# Antibody Fv changes against a PqqD family protein

This site mixes greasy helical surface with acidic side chains and exposed backbone. A binder has to cover the nonpolar parts while supplying partners for the polar groups it takes out of water. The target is a PqqD family protein from Bacillota, possibly a single domain of it.

Target: MSNIKVDRKGIVMIFIKDKDTEYRIDKEEFGCSIRGKGVYIEGNATVYTILEMYSNTKSVEKVVLGLKEQEEFFESDIMEMLDSVSRQFQDAGVFEEFCLAIKEFHDRNH

Starting Fv: VH: QVQLQESGPGLVKPSETLSLTCSVSGGSIRAFDWTWIRQPPGKGLEWVGYISQIGSTDYNPSLKSRITISVAPSKNHFSLELTSMTAADTAVYYCARGGLLFPDTFGYWGQGTLVTVSS VL: DIVMTQSPVSLPVTPGEPASISCNSSQSLLDRNGNNLLDWYLQKPGQSPKLMIYLASNRDFGVPDRFSGSGSGTDFTLKISRVEAEDVGVYYCMQNLQSPYTFGPGTRVDIK

Backbone model:
Amino acid sequence: MSNIKVDRKGIVMIFIKDKDTEYRIDKEEFGCSIRGKGVYIEGNATVYTILEMYSNTKSVEKVVLGLKEQEEFFESDIMEMLDSVSRQFQDAGVFEEFCLAIKEFHDRNH
Amino acid sequence: QVQLQESGPGLVKPSETLSLTCSVSGGSIRAFDWTWIRQPPGKGLEWVGYISQIGSTDYNPSLKSRITISVAPSKNHFSLELTSMTAADTAVYYCARGGLLFPDTFGYWGQGTLVTVSS
Amino acid sequence: DIVMTQSPVSLPVTPGEPASISCNSSQSLLDRNGNNLLDWYLQKPGQSPKLMIYLASNRDFGVPDRFSGSGSGTDFTLKISRVEAEDVGVYYCMQNLQSPYTFGPGTRVDIK
Repeated sequence: MSNIKVDRKGIVMIFIKDKDTEYRIDKEEFGCSIRGKGVYIEGNATVYTILEMYSNTKSVEKVVLGLKEQEEFFESDIMEMLDSVSRQFQDAGVFEEFCLAIKEFHDRNH
Repeated sequence: QVQLQESGPGLVKPSETLSLTCSVSGGSIRAFDWTWIRQPPGKGLEWVGYISQIGSTDYNPSLKSRITISVAPSKNHFSLELTSMTAADTAVYYCARGGLLFPDTFGYWGQGTLVTVSS
Repeated sequence: DIVMTQSPVSLPVTPGEPASISCNSSQSLLDRNGNNLLDWYLQKPGQSPKLMIYLASNRDFGVPDRFSGSGSGTDFTLKISRVEAEDVGVYYCMQNLQSPYTFGPGTRVDIK
């Protein structure tokens, strides 16, 4: 089941609750914009795909599987992408549960 | 580890076309945005242009009519073509990768390749 | 085009002492979402540029705490609290608010 929503202007968006914060992610032509916890972050289209998969599954393992199967990325590339985005989220103090889940997945799989 | 490496001719004749390739290893080209930046010897940095992971391009207007940036995803390469070369185009050319967040911030750079325009 | 300027052109430093580099833009770099779209790069001798600071004040991964960025609008500063020998090179600011993205002319930091 998709967590995708569309507002009255046709803007595609998703919402992710992470710890005590609900983040709004708007799909943009060039990527996405992310709002929550008083911050605004821009992401590329890959970030939108990652967050959309996470919103639907709440599982980093399923995000990795989806990126392998649906987007045909190699696992080492996926891990580098997740590490990159989680470092930047940590720097902004956002998506704490998502970042922890990425770290735990990394620890289980080296 | 992600590594970027520029390749192409070191010497180009005036009026000819420069073709450079950036090879990406240790990471995917499809997930990120890619940029070319150049530096004339002993001078500062000049942004040439970029290509997004969905294929959209943006070029420095000072070079716009002469630039083509493209991607070869199956080879994990992206490239720069710059036509009608002159002495003013002599520079070290760098390829760079934009971030997943804030894609116009360049966290990874190639080592650079010097291109000299000489008769 | 947004014109970027930097001062000083050259900054001789003594290891262990602080250093400060200024960057100015011809128009505000503050976007409508409250971000200052200014990055700092260091180019060490013989090397490619390296990202140090993004969005005016965020250190890139692995950049030491002695580096800090500040400023808003048109006036920005990079500070090194205690200069080390490995900090020598040319520091460039870059705006990425609007295309074409433009760099400052650079500030050369060198040991006295």

All structures and binding outcomes here are computed predictions, not measurements. Antibody residues are marked HC (heavy chain) or LC (light chain), and unmarked residues belong to the target. Numbering is sequential along each chain. Each mutant is built on and compared with the template, the best design so far.

## HC S56R

The HC S56R mutant seems, in the model, to bind about as strongly as the template. In CDR-H2, the serine has no steady contact, whereas arginine reaches Glu29 and forms a salt bridge. Hydrogen bonds from LC Asn35 to the Tyr40 backbone and from LC Tyr54 to Asp91 disappear, perhaps offsetting it. The serine stays.

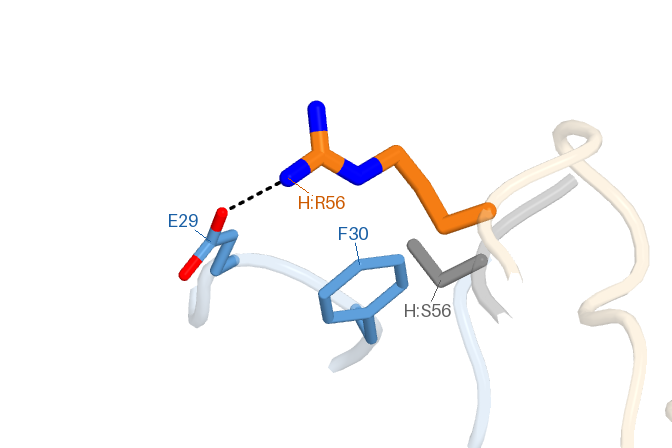
HC S56R near Glu29 and Phe30, with the old side chain gray, the new one orange and target residues blue. The close-ups each come from a single predicted structure, whose polar contacts are dashed; the description keeps to bonds found in a majority of the models.

## HC L100Q

Put simply, HC L100Q is predicted to loosen binding. This CDR-H3 leucine lies against Thr46 and Met81. Glutamine keeps the backbone hydrogen bond to Asn44 and touches Val47, Met81 and Val85, but leaves Thr46, as does a backbone hydrogen bond from HC Ala31. An amide is probably a poor fit among these nonpolar neighbors, and leucine is retained.

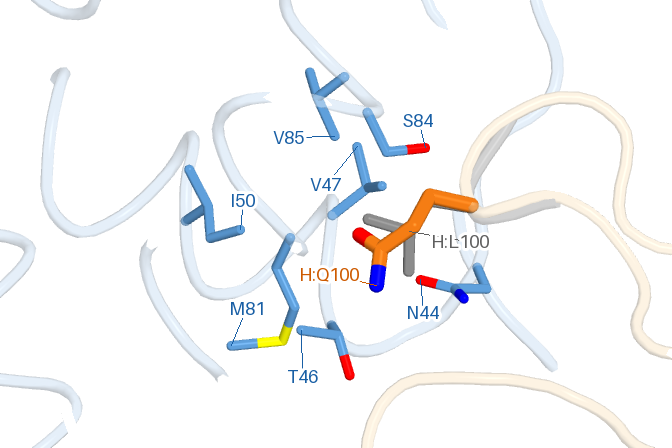
HC L100Q among Asn44, Thr46, Val47, Met81 and Val85.

## HC I54S and HC L101N

The model says HC I54S with HC L101N greatly weakens the interface. HC Ile54 in CDR-H2 only grazes Glu29 and Ala45, and serine makes no lasting contact. HC Leu101 in CDR-H3 fills a pocket of Ile41, Val47, Val85, Gln88 and Phe89. Asparagine reaches only Ile41 and Gln88 and loses the backbone hydrogen bond to Gln88. Lost hydrophobic burial is a plausible cause, though the changes are not separated. Both are dropped.

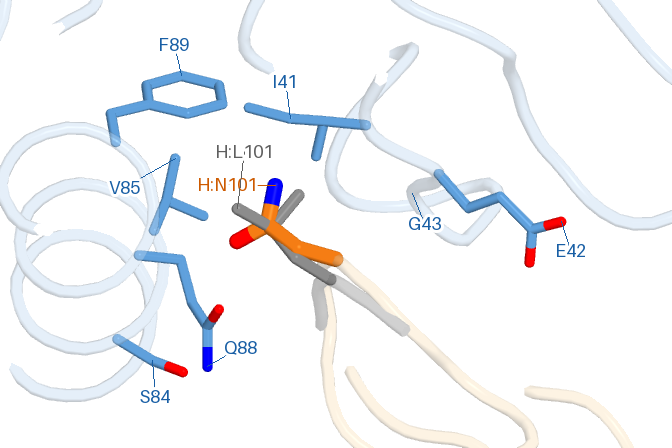
HC L101N beside Ile41, Val85, Gln88 and Phe89.

## HC R30K and HC Q53D

Relative to the template, HC R30K with HC Q53D strengthens the predicted interaction. In CDR-H1, lysine keeps arginine's contacts with Phe73 and the Glu71 backbone, and adds a hydrogen bond to the Glu72 backbone.

In CDR-H2, glutamine touches Ala45 and hydrogen-bonds to Thr46. Aspartate also bonds to Asn44 and the backbone of Ala45 and Thr46, while HC Asp33 gains a bond to Asn44. A carboxylate suits this spot because backbone NH groups at the start of a helix lack partners within it. This mutant becomes the template.

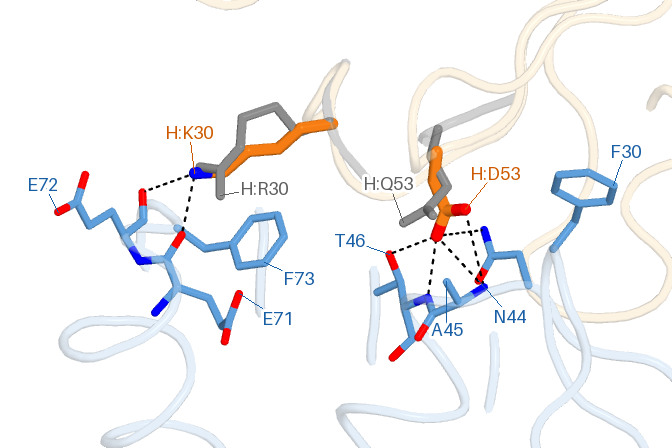
HC Q53D and HC R30K with Asn44, Ala45, Thr46, Glu71, Glu72 and Phe73.

## LC L37Y

LC L37Y is expected to improve binding. The CDR-L1 leucine has no steady hold on the target, while tyrosine rests against Glu42 and hydrogen-bonds to it. Its longer, hydroxyl-tipped side chain apparently bridges a gap to this acidic strand residue. The change is carried forward.

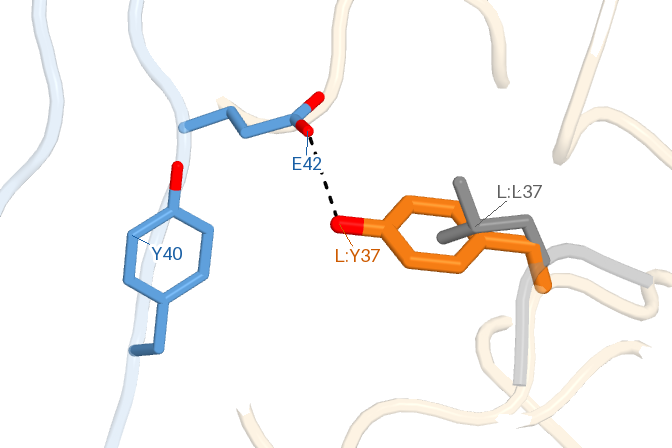
LC L37Y beside Tyr40 and Glu42.

## HC K30R

For the HC K30R mutant, modelled binding is essentially unchanged. Both residues lie on Phe73 and donate a hydrogen bond to the Glu71 backbone. Their equivalence suggests that HC Q53D supplies the gain in the earlier pair. Lysine remains.

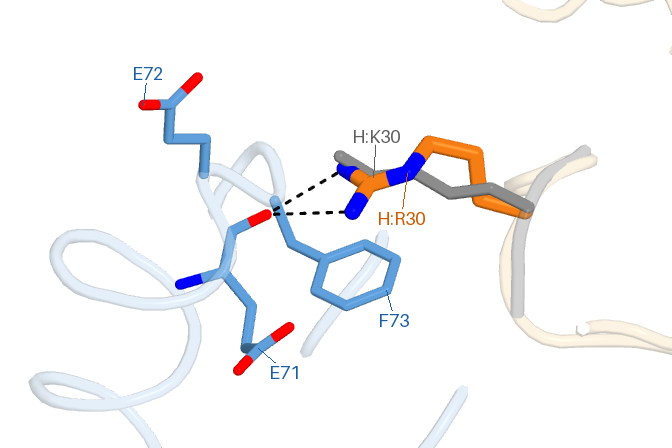
HC K30R next to Glu71, Glu72 and Phe73.

## HC L101F and LC Y37L

The mutant with HC L101F and LC Y37L appears to bind less strongly in the model. Phenylalanine touches the same pocket residues as leucine but lacks its backbone hydrogen bond to Gln88. Restoring LC Leu37 gives up the Glu42 contacts. That reversal could explain the decline by itself, so the ring's effect is uncertain. Neither change is kept.

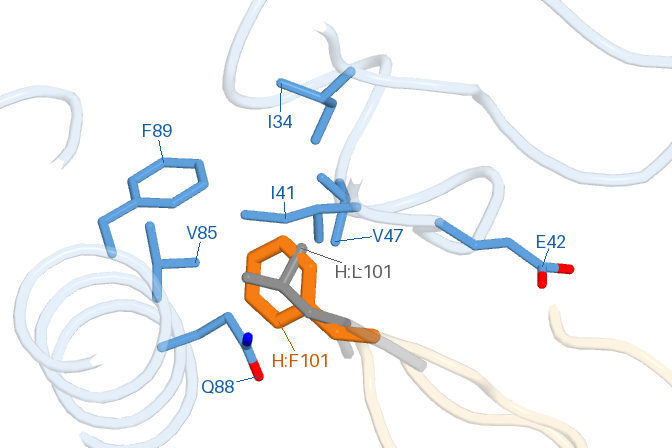
HC L101F among Ile41, Val47, Val85, Gln88 and Phe89.

## HC G26Q and HC I54R

HC G26Q with HC I54R leaves the predicted grip much as before. In CDR-H1, glycine skims Asp77 and Glu80, and glutamine skims only Glu80. The arginine settles against Ala45 without forming a salt bridge to Glu29. Both positions look peripheral, and the template stands.

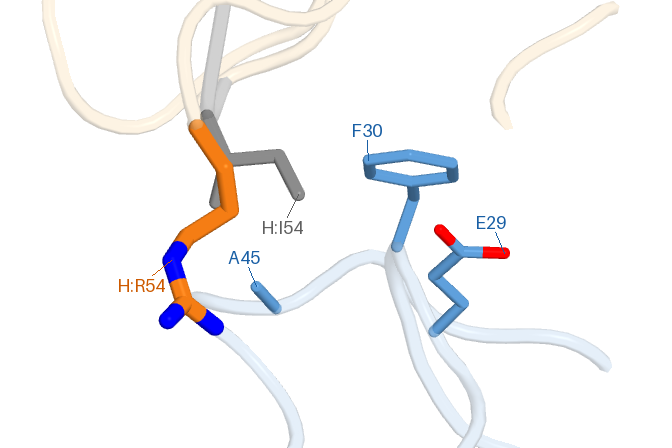
HC I54R near Glu29, Phe30 and Ala45.

## HC R97K and HC L100V

According to the model, HC R97K with HC L100V weakens the interface. At the base of CDR-H3, lysine preserves arginine's salt bridge to Glu80. Valine keeps Val47 and the Asn44 backbone bond but no longer reaches Thr46 or Met81, and HC Ala31 again loses its bond to Thr46. Shorter reach may be responsible, although a cost from lysine cannot be excluded. The pair is set aside.

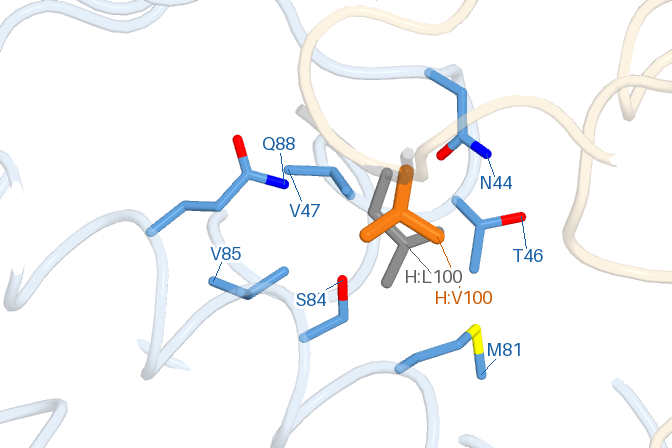
HC L100V with Asn44, Thr46, Val47 and Met81.

## HC S56R

On the current template, HC S56R makes the computed interaction neither stronger nor weaker. Serine again has no stable contact, and this time arginine leans on Glu29 and hydrogen-bonds to its backbone. Contacts with this loop seem to add little, possibly because water competes for them. The change is not adopted.

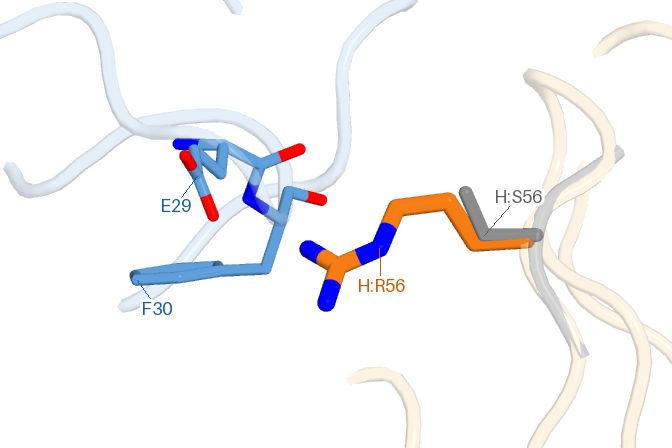
HC S56R beside Glu29 and Phe30.

## HC L101T and LC N35Y

HC L101T with LC N35Y is expected to impair binding severely. Threonine adds a hydrogen bond to Gln88 and touches Ile41 and Gly43, but lets go of Val47, Val85 and Phe89. In CDR-L1, tyrosine trades asparagine's bond to the Tyr40 backbone for bonds to the backbone of Asp91 and Ala92. An underfilled pocket would fit the earlier asparagine result, but either change may contribute. Both are discarded.

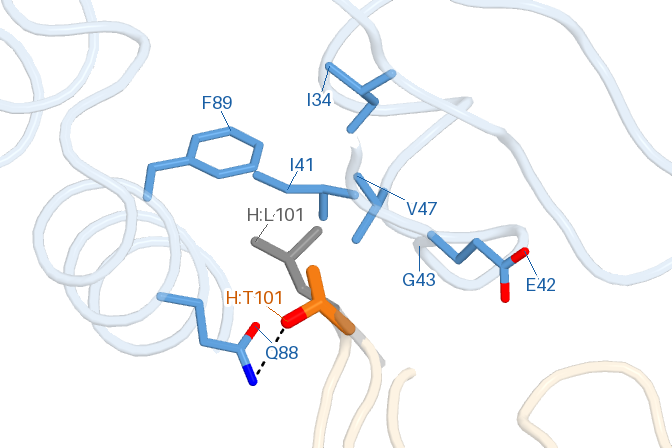
HC L101T with Ile41, Gly43, Val47, Gln88 and Phe89.

## HC I54V

The HC I54V mutant binds no differently in the prediction. Valine touches Phe30, where isoleucine only brushes Glu29 and Ala45. As with arginine, a modest new contact here appears to matter little, and isoleucine stays.

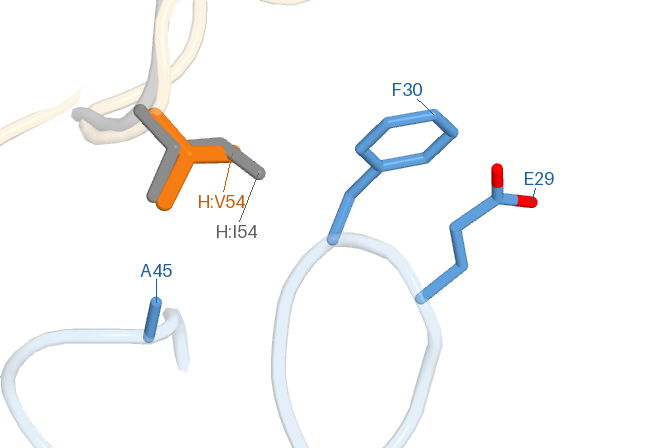
HC I54V near Glu29, Phe30 and Ala45.

## HC L100T

The HC L100T mutant seems, by computation, to bind less strongly than the template. Threonine keeps the Asn44 backbone bond but loses leucine's packing against Thr46, Val47 and Met81. HC Asp33 and HC Asp53 also lose their bonds to Asn44, and HC Ala31 its bond to Thr46. All the replacements tried here disturb the Thr46 contacts, suggesting that leucine's shape also supports the surrounding polar network. Leucine is kept.

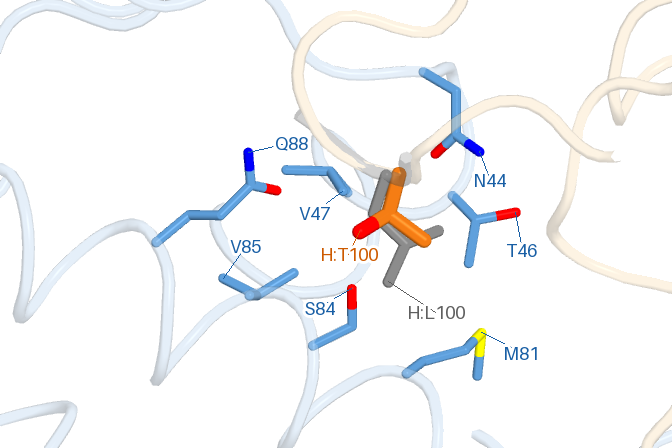
HC L100T among Asn44, Thr46, Val47 and Met81.

## HC K30V and HC G99T

In short, HC K30V with HC G99T gives a much looser predicted complex. Valine still touches Phe73 but cannot donate lysine's hydrogen bond to Glu71. In CDR-H3, threonine grazes Gln88 just as glycine does, while HC Ala31 and HC Leu100 lose contacts with Thr46. Replacing a flexible glycine may distort the loop, but the contacts do not show which change matters more. The template is unchanged.

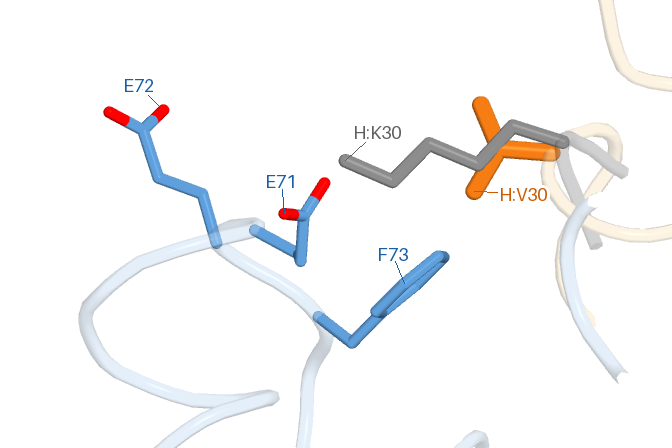
HC K30V beside Glu71, Glu72 and Phe73.

## HC S28N

The model finds that HC S28N leaves the interface about as strong. Serine and asparagine both rest against Phe73 and Asp77, so either small polar residue seems to suit this CDR-H1 position. Serine is retained.

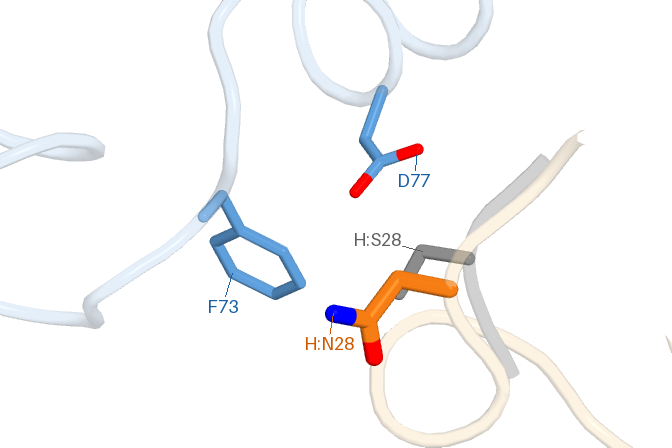
HC S28N against Phe73 and Asp77.

## HC P103K and LC N33I

Compared with the template, HC P103K with LC N33I makes the predicted interaction far weaker. The CDR-H3 proline sits against Asn44, whereas lysine finds no steady partner. HC Phe102 also loses its packing on Glu42, and HC Asp33 its bond to Asn44. In CDR-L1, isoleucine touches Tyr40 as asparagine does. Proline may hold CDR-H3 in shape, though this pair cannot establish that. Neither change goes forward.

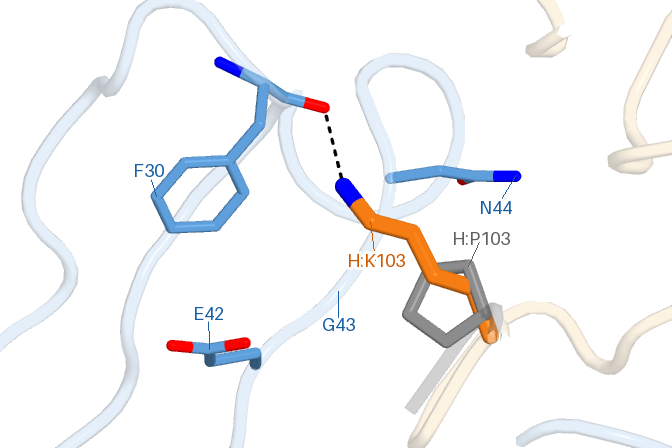
HC P103K near Glu42, Gly43 and Asn44.

## HC D58N and LC N58I

HC D58N with LC N58I is predicted to improve binding. The CDR-H2 position has no steady target contact before or after, but the change removes a negative charge near an acidic site. In CDR-L2, isoleucine packs against Asp91, which asparagine does not engage, although LC Asp60 now lies close to that like charge. Either the added packing or the reduced charge could help. Both changes enter the template.

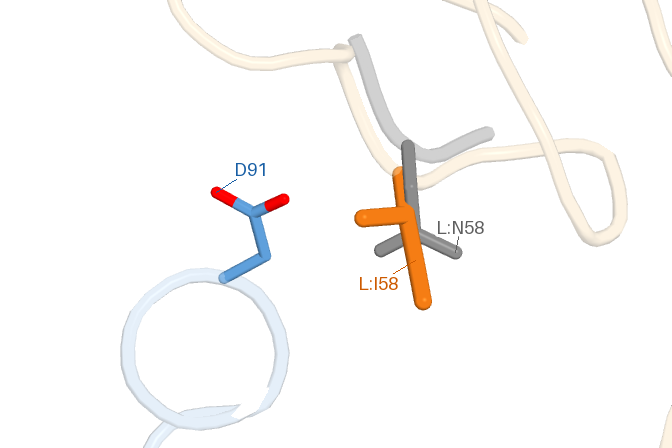
LC N58I beside Asp91.

## The final design

The best design overall carries HC R30K, HC Q53D, HC D58N, LC L37Y and LC N58I. It is predicted to bind far better than the starting Fv, and its interface is modelled with confidence.

Final Fv: VH: QVQLQESGPGLVKPSETLSLTCSVSGGSIKAFDWTWIRQPPGKGLEWVGYISDIGSTNYNPSLKSRITISVAPSKNHFSLELTSMTAADTAVYYCARGGLLFPDTFGYWGQGTLVTVSS VL: DIVMTQSPVSLPVTPGEPASISCNSSQSLLDRNGNNYLDWYLQKPGQSPKLMIYLASIRDFGVPDRFSGSGSGTDFTLKISRVEAEDVGVYYCMQNLQSPYTFGPGTRVDIK

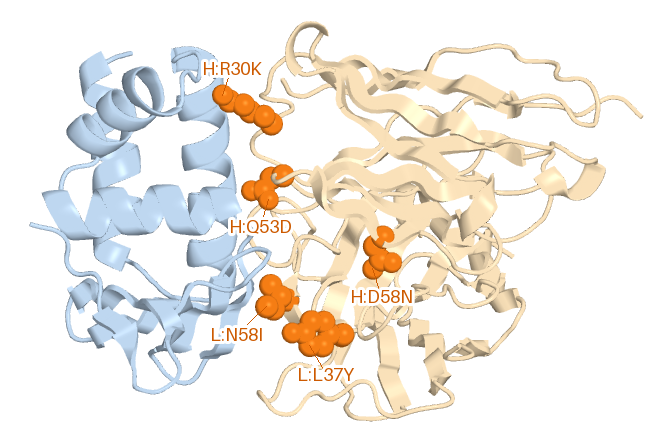
The final complex, with the target pale blue, the binder pale orange and side chains that differ from the start as orange spheres.

## What this target wants

The predictions favor a hydrophobic CDR-H3 tip, with HC Leu100 against Thr46, Val47 and Met81, and HC Leu101 in the pocket lined by Ile41, Val85 and Phe89. Backbone hydrogen bonds from HC Leu100 to Asn44 and from HC Phe102 to Glu42 secure the loop.

Around this core, they favor well-placed polar partners: aspartate at HC 53 for Asn44 through Thr46, and tyrosine at LC 37 for Glu42. Lysine or arginine serves at HC 30 for the Glu71 backbone, and HC Arg97 pairs with Glu80. Isoleucine at LC 58 and asparagine at HC 58 are supported only as a pair. HC positions 26, 28, 54 and 56 tolerate some variation without a predicted gain.

The predictions argue against shorter or polar side chains at HC 100 and HC 101. They also advise caution with HC Gly99 and HC Pro103, although the evidence for these, as for HC 101, comes from double mutants.